A helix that presents mostly glycine, alanine and serine gives a binder little to grasp, and charges along its edges must find partners or stay in water. One site on the DUF2158 domain-containing protein from Noviherbaspirillum posed this problem, together with a neighbouring loop of mixed aromatic and acidic character. A nanobody directed at the site was mutated stepwise, each mutant being made from the best design so far and compared with it. No binding measurements entered this work; every structure and every effect was predicted.

The target sequence was: MASVITHHSVRIVTLEPGDTVATQGLPGDIILEDIGRGWITHFIDEDGTVESYEDPFDTYNKALGSAKAAAEYQASGE

The starting nanobody was: QVQLQESGGGLVQPGGSLRLSCAASGFTSSIFLYRWYRQAPGEEREFVAFIILEKGLANYADSVKGRFTISRDNGKNTLYLQMNSLKPEDTAVYFCVADTEYGEDSWGQGTQVTVSS

Co-folded model of the target and the binder:
Amino acid sequence: MASVITHHSVRIVTLEPGDTVATQGLPGDIILEDIGRGWITHFIDEDGTVESYEDPFDTYNKALGSAKAAAEYQASGE
Amino acid sequence: QVQLQESGGGLVQPGGSLRLSCAASGFTSSIFLYRWYRQAPGEEREFVAFIILEKGLANYADSVKGRFTISRDNGKNTLYLQMNSLKPEDTAVYFCVADTEYGEDSWGQGTQVTVSS
């Protein structure tokens, strides 16, 4: 089961093995996925469009910290 | 442990410029992300900008986009925030924040920026 935290009203979802963006993501989510060689980030727009940044972070803490910064950036827009 | 010290704040007229500095010391090799925040009197702390060092990726709050630029010294432990076209609404205490790969963050004590005629 994916874990979810909320930071500045943005859900940051950490996938577990077997989870996918399609099964766990909701519009507005930031999704973290372990691809074996690091953690990649998926952003789901309000219309459900997924934009993925496939240059992985080598640790979960970097991925999570970066996702929190992105959530704060999203909150500062609209 | 990481320690941060901001400098460069002051009083400036509308339309003016300032450059804030954030000097990091301690286990600075562990830093992967810097952030800038600001807080005006009676308001909540507001996101300004961040930079992810290993990716060279910077993002800015809409209210400062196009006017502020985050940068750093080549390989040195000093972060900058160049603030151009300053407005009275930019008046605040500005904080730099460093995030480490160990999941810890460190905050500076803040530097006052006042934009007033």

Residues are numbered sequentially along each chain, without an antibody numbering scheme. In the starting model, the binder's Phe32, Leu33 and Phe50 lay against the target helix, while its Arg35 and Tyr37 engaged the target's Glu72. The binder's Ile52 and Lys55 reached the target loop at Phe57.

The first mutant, Glu54 to Trp in CDR2, was predicted to bind the target far worse. The glutamate had formed a salt bridge with the target's Lys62, despite lying near the like charge of the target's Asp58. With tryptophan, no reliable binding arrangement emerged. Losing the bridge, adding bulk, or both presumably outweighed any relief of repulsion.

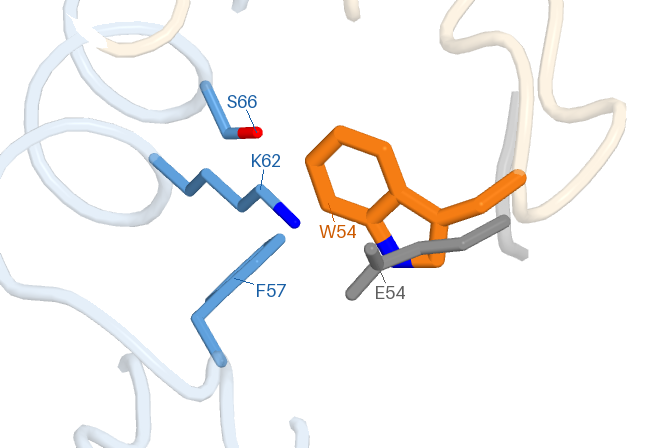
Glu54 to Trp is shown near the target's Phe57, Lys62 and Ser66, with the old side chain gray, the new one orange and target residues blue. Only one of the repeated predictions is pictured each time, with dashes for its possible hydrogen bonds; a bond that most other predictions lack is treated as absent in the text.

As far as predicted binding went, Tyr102 to Asn in CDR3 was beneficial. Both side chains only grazed the target's Asn61, so the local contact did not explain the gain. Elsewhere, the binder's Glu101 gained a salt bridge with the target's Lys62, and its Ile52 met the target's Ser66, suggesting a slightly different seating. This mutant became the best design so far.

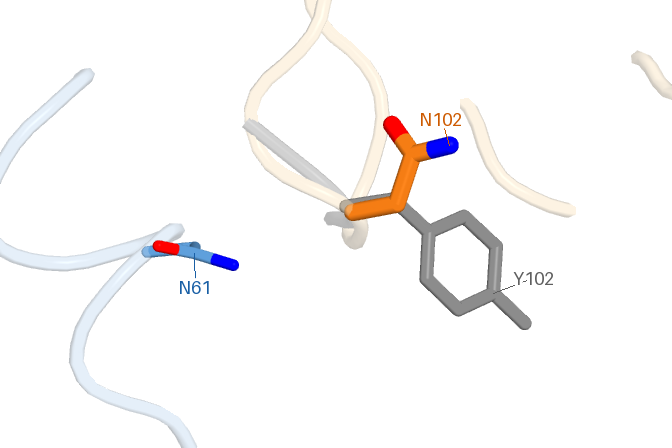
Tyr102 to Asn is shown beside the target's Asn61.

Combining Leu33 to Ala with Arg35 to Lys, both in CDR1, greatly destabilized the modelled complex. The leucine had rested on the target's Ala69 and the arginine had paired with the target's Glu72, whereas the mutant could not be placed with confidence. Lysine kept the charge but lacked arginine's broad hydrogen-bonding group; its effect could not be separated from that of shortening the leucine.

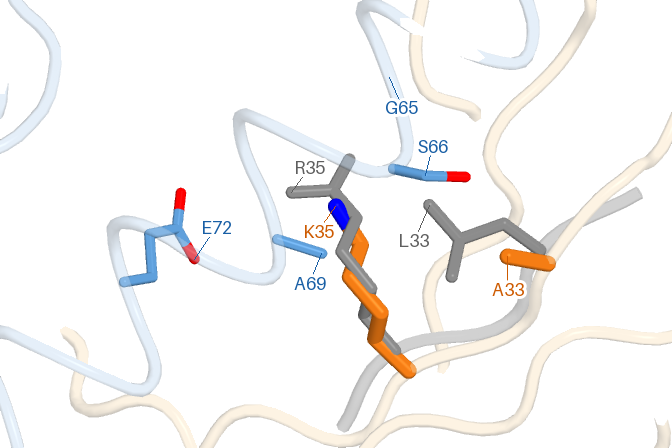
Leu33 to Ala and Arg35 to Lys are overlaid on the earlier design's pose, near the target's Gly65, Ser66, Ala69 and Glu72.

When the binder was altered by Asn102 to Pro, its predicted grip loosened greatly. Proline still brushed the target's Asn61, but the binder's Phe50 lost contact with the target's Ala70 and Tyr73, and its Ile52 left the target's Ser66. Proline restricts the backbone and may have reshaped CDR3 enough to shift the whole binder.

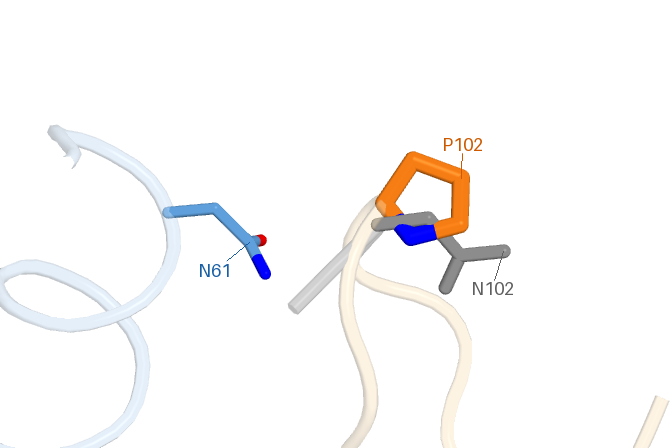
Asn102 to Pro is shown beside the target's Asn61.

For the Asn59 to Tyr mutant, binding probably improved. This CDR2 position lay against the target's Tyr73 before and after, and an aromatic ring plausibly offered it a broader surface than a small amide. The binder's Phe47 no longer touched the target's Glu72, and its Lys55 packed less against the target's Asp55, but the mutation was carried forward.

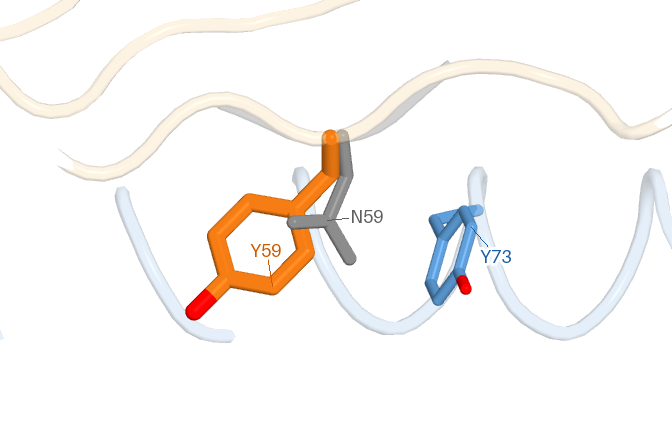
Asn59 to Tyr is shown with the target's Tyr73.

With Glu104 to Asp in CDR3, predicted recognition of the target about equalled that of the best design so far. Neither acid made a lasting contact with the target, consistent with the indifference to length. Glu104 was retained.

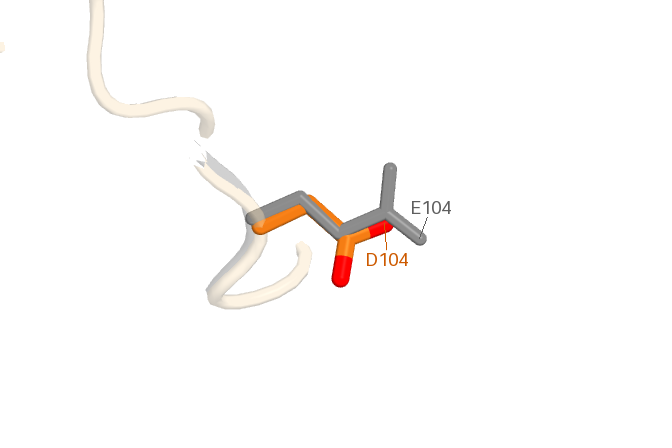
Glu104 to Asp is shown, with no target residue near enough to draw.

The Ile52 to Asn mutant probably bound far worse. The isoleucine, in CDR2, had leaned on the target's Phe57, and the mutant found no dependable orientation. A polar amide was presumably a poor substitute for branched hydrocarbon beside that ring.

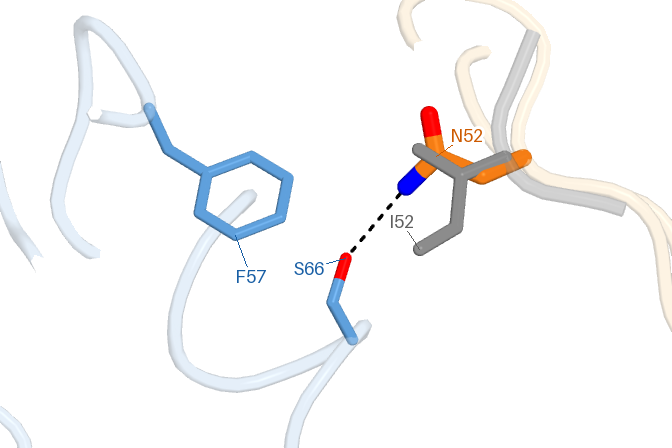
Ile52 to Asn is shown near the target's Phe57 and Ser66.

In terms of computed binding, Phe50 to Ile in CDR2 was severely detrimental. The phenyl ring had spanned the target's Ala69, Ala70 and Tyr73, and without it the model settled on no clear complex. Isoleucine is also hydrophobic, so the ring's reach and flatness appeared to matter.

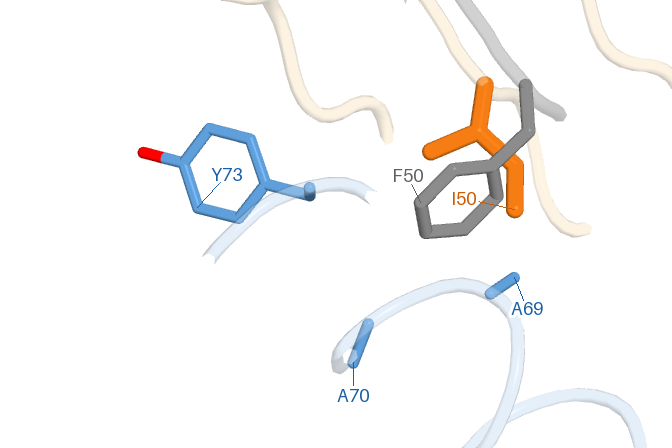
Phe50 to Ile is shown against the target's Ala69, Ala70 and Tyr73.

Phe32 to Asn in CDR1, together with Phe50 to Tyr, was predicted to destabilize the complex greatly. Tyr50 preserved the contacts with the target's Ala69, Ala70 and Tyr73. Asn32 kept the contact with the target's Lys62 but lost that with Gly65, where the missing side chain lets a ring approach the helix closely. That loss was a plausible cause, although a cost from the new hydroxyl on Tyr50 could not be excluded.

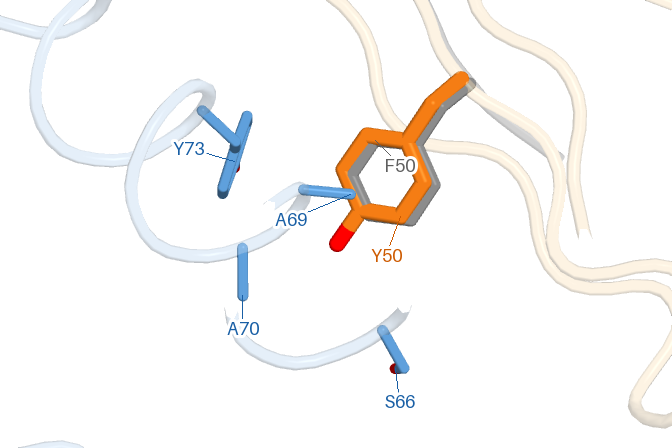
Phe50 to Tyr is shown with the target's Ser66, Ala69, Ala70 and Tyr73.

Changing Gly103 to Asn in CDR3 loosened the binder's modelled hold. The asparagine pressed on the target's Asn61, which glycine had scarcely reached, and the binder's Leu33 gained contact with the target's Ser66. These added contacts did not account for the decline; perhaps the loop needed the backbone freedom of glycine.

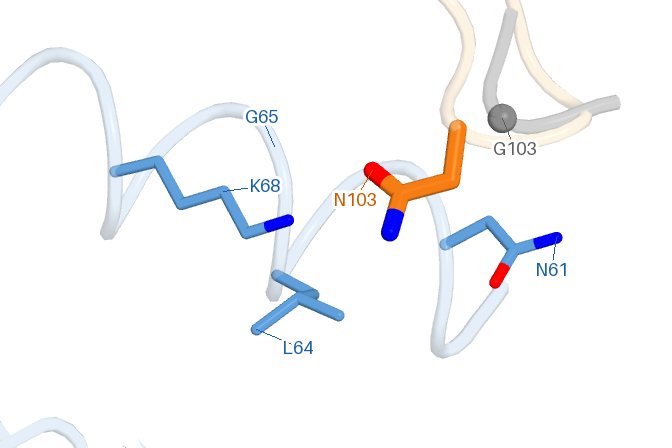
Gly103 to Asn is shown near the target's Asn61, Leu64, Gly65 and Lys68.

For the mutant combining Phe50 to Ile with Ile52 to Glu, predicted binding deteriorated sharply. No credible complex replaced the former packing on the target's Ala69, Ala70, Tyr73 and Phe57. Since Ile50 alone had already been very damaging, the result said little about the glutamate.

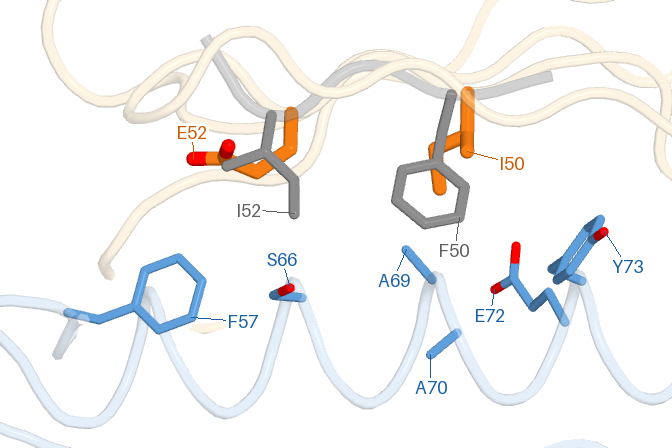
Phe50 to Ile and Ile52 to Glu are shown with the target's Phe57, Ser66, Ala69, Ala70, Glu72 and Tyr73.

With Leu33 to Ala alone, computed recognition was far poorer than in the best design so far. The leucine had covered the target's Ala69, and the mutant's placement was uncertain. A methyl group probably could not reach so low a surface. This mutation was thus sufficient to explain the earlier CDR1 double mutant, leaving Lys35 unjudged.

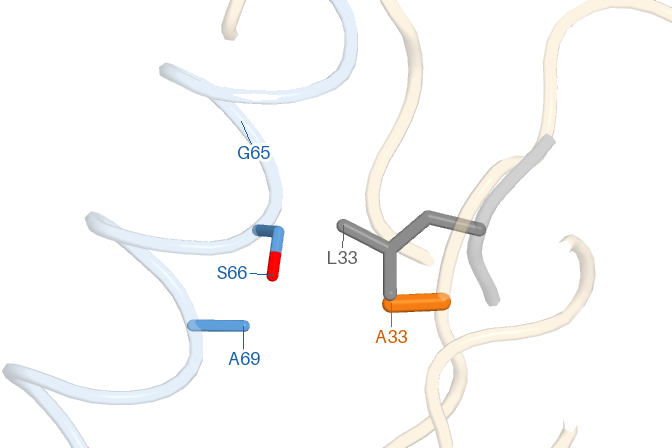
Leu33 to Ala is shown near the target's Gly65, Ser66 and Ala69.

The mutant carrying Phe32 to Leu and Phe50 to Trp was predicted to bind far worse. The original rings had covered the helix, one at the target's Lys62 and Gly65, the other at Ala69, Ala70 and Tyr73. The replacements yielded no trustworthy arrangement. Leucine may have covered too little or tryptophan demanded too much room, but neither was tested alone.

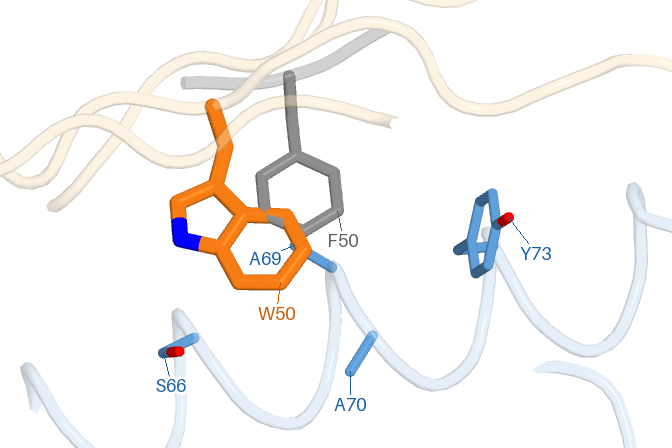
Phe50 to Trp is shown with the target's Ser66, Ala69, Ala70 and Tyr73.

For predicted binding, Ile52 to Trp was strongly detrimental. The tryptophan packed against and hydrogen-bonded to the target's Ser66 but gave up Phe57. The binder's Leu33 also left the target's Ala69, and its Phe47 left the target's Ser76. Taken with the asparagine mutant, this suggested that position 52 needed both nonpolar character and moderate size.

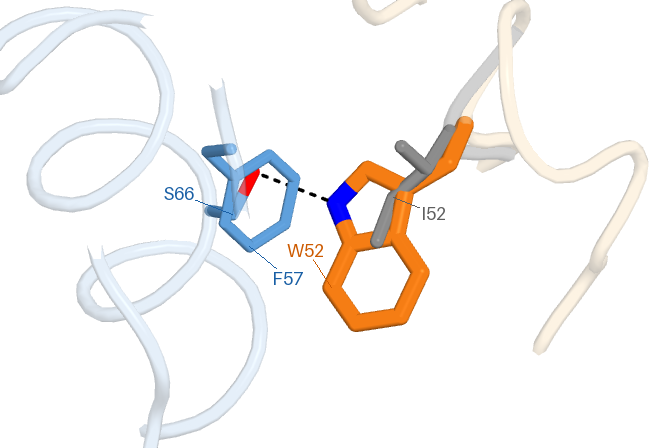
Ile52 to Trp is shown near the target's Phe57 and Ser66.

Lys55 to Asn in CDR2 greatly destabilized the computed complex. The lysine had formed a salt bridge and a backbone hydrogen bond with the target's Asp55 while lying along the target's Phe57. Asparagine made only a glancing contact with that aspartate and was apparently too short to engage the loop.

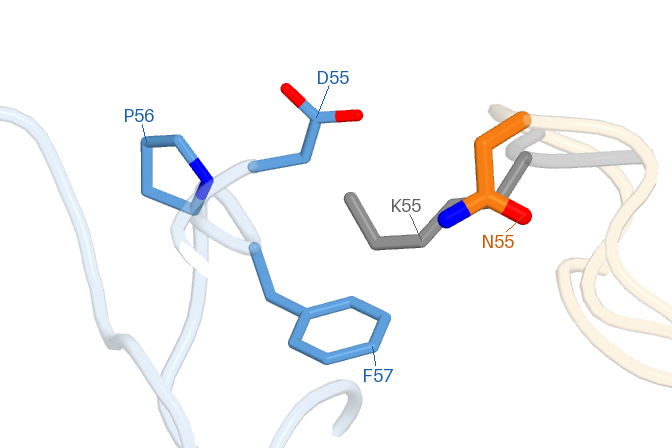
Lys55 to Asn is shown with the target's Asp55, Pro56 and Phe57.

The binder was next altered by Ser29 to Asp in CDR1 and Lys55 to Phe, and its predicted grip tightened. Position 29 had no persistent target contact in either form. Phe55 surrendered the salt bridge and hydrogen bond but nestled against the target's Tyr53, Asp55, Pro56 and Phe57. The binder's Ile52, Leu33 and Arg35 also gained packing on the target's Tyr53, Ser66 and Ala69, respectively. A ring among aromatic and proline side chains offered a plausible explanation, though the mutations were not separated. Both were carried forward.

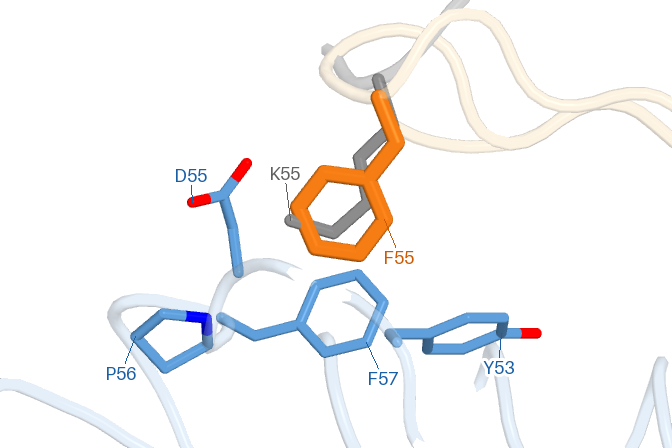
Lys55 to Phe is shown with the target's Tyr53, Asp55, Pro56 and Phe57.

For the Phe55 to Arg mutant, binding probably deteriorated. Arginine hydrogen-bonded to the backbone of the target's Asp55 and still touched Phe57, but it lost Tyr53 and Pro56, and the packing just gained by the binder's Ile52, Leu33 and Arg35 disappeared. Because Asp29 remained in the binder, this supported a contribution from the ring itself.

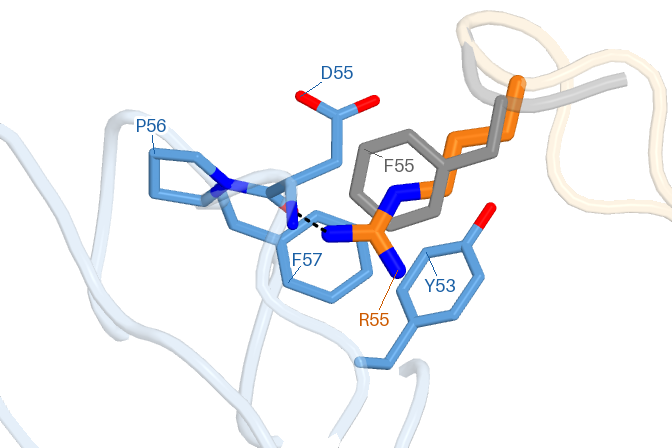
Phe55 to Arg is shown with the target's Tyr53, Asp55, Pro56 and Phe57.

With Arg35 to Ser, modelled recognition fell far below that of the best design so far. The arginine had lain across the target's Ala69 and formed a salt bridge with Glu72, and the mutant had no well-defined position on the target. Serine presumably lacked both the reach and the charge required.

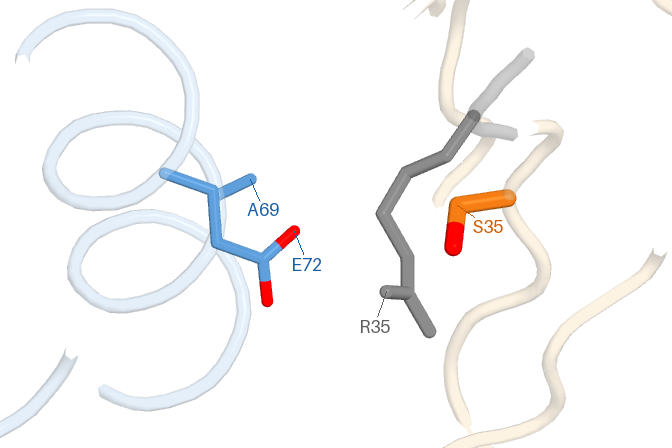
Arg35 to Ser is shown near the target's Ala69 and Glu72.

The Asp105 to Glu mutant probably bound about equally well. Neither side chain at this CDR3 position engaged the target consistently, and contact with the target's Ser66 merely passed from the binder's Leu33 to its Ile52. Asp105 was retained.

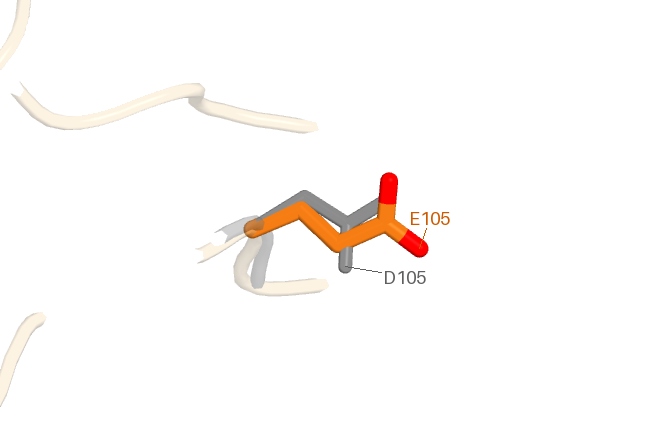
Asp105 to Glu is shown, with no target residue close enough to draw.

The best design overall carried Ser29 to Asp, Lys55 to Phe, Asn59 to Tyr and Tyr102 to Asn. It was predicted to bind far better than the starting nanobody, with a confidently modelled interface.

Its sequence was: QVQLQESGGGLVQPGGSLRLSCAASGFTDSIFLYRWYRQAPGEEREFVAFIILEFGLAYYADSVKGRFTISRDNGKNTLYLQMNSLKPEDTAVYFCVADTENGEDSWGQGTQVTVSS

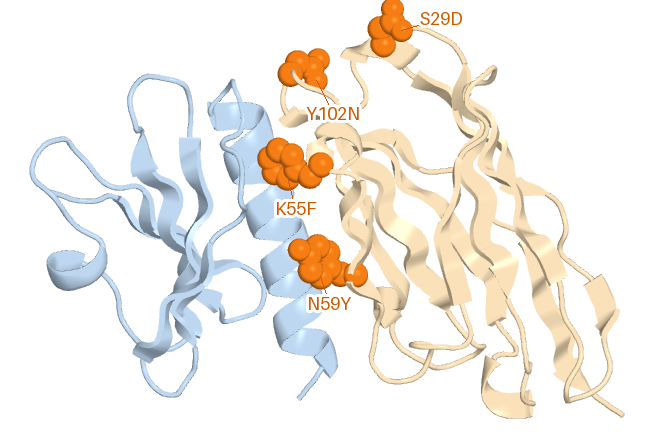
The final complex is shown with the target pale blue, the binder pale orange and the side chains that differ from the start as orange spheres.

The predictions favored a binder that supplied the bulk the target helix lacked: Leu33 over the target's Ala69, Phe50 across its Ala69, Ala70 and Tyr73, and probably Phe32 over its Gly65. They favored a medium-sized hydrophobic residue at binder position 52, with aromatic rings at 55 for the target loop and at 59 for the target's Tyr73. Complementary charges flanked this packing, with the binder's Arg35 facing the target's Glu72 and its Glu54 and Glu101 facing the target's Lys62. Glu101 and the framework contacts from Tyr37 and Phe47 were never varied. In CDR3, asparagine was preferred at 102 and glycine at 103, while either acid served at 104 and 105. The predictions disfavored shortening the side chains that reached the helix, placing tryptophan at 52 or 54, using asparagine at 52 or 55, and introducing proline at 102, and a new contact was no advantage when it came at the expense of the established packing.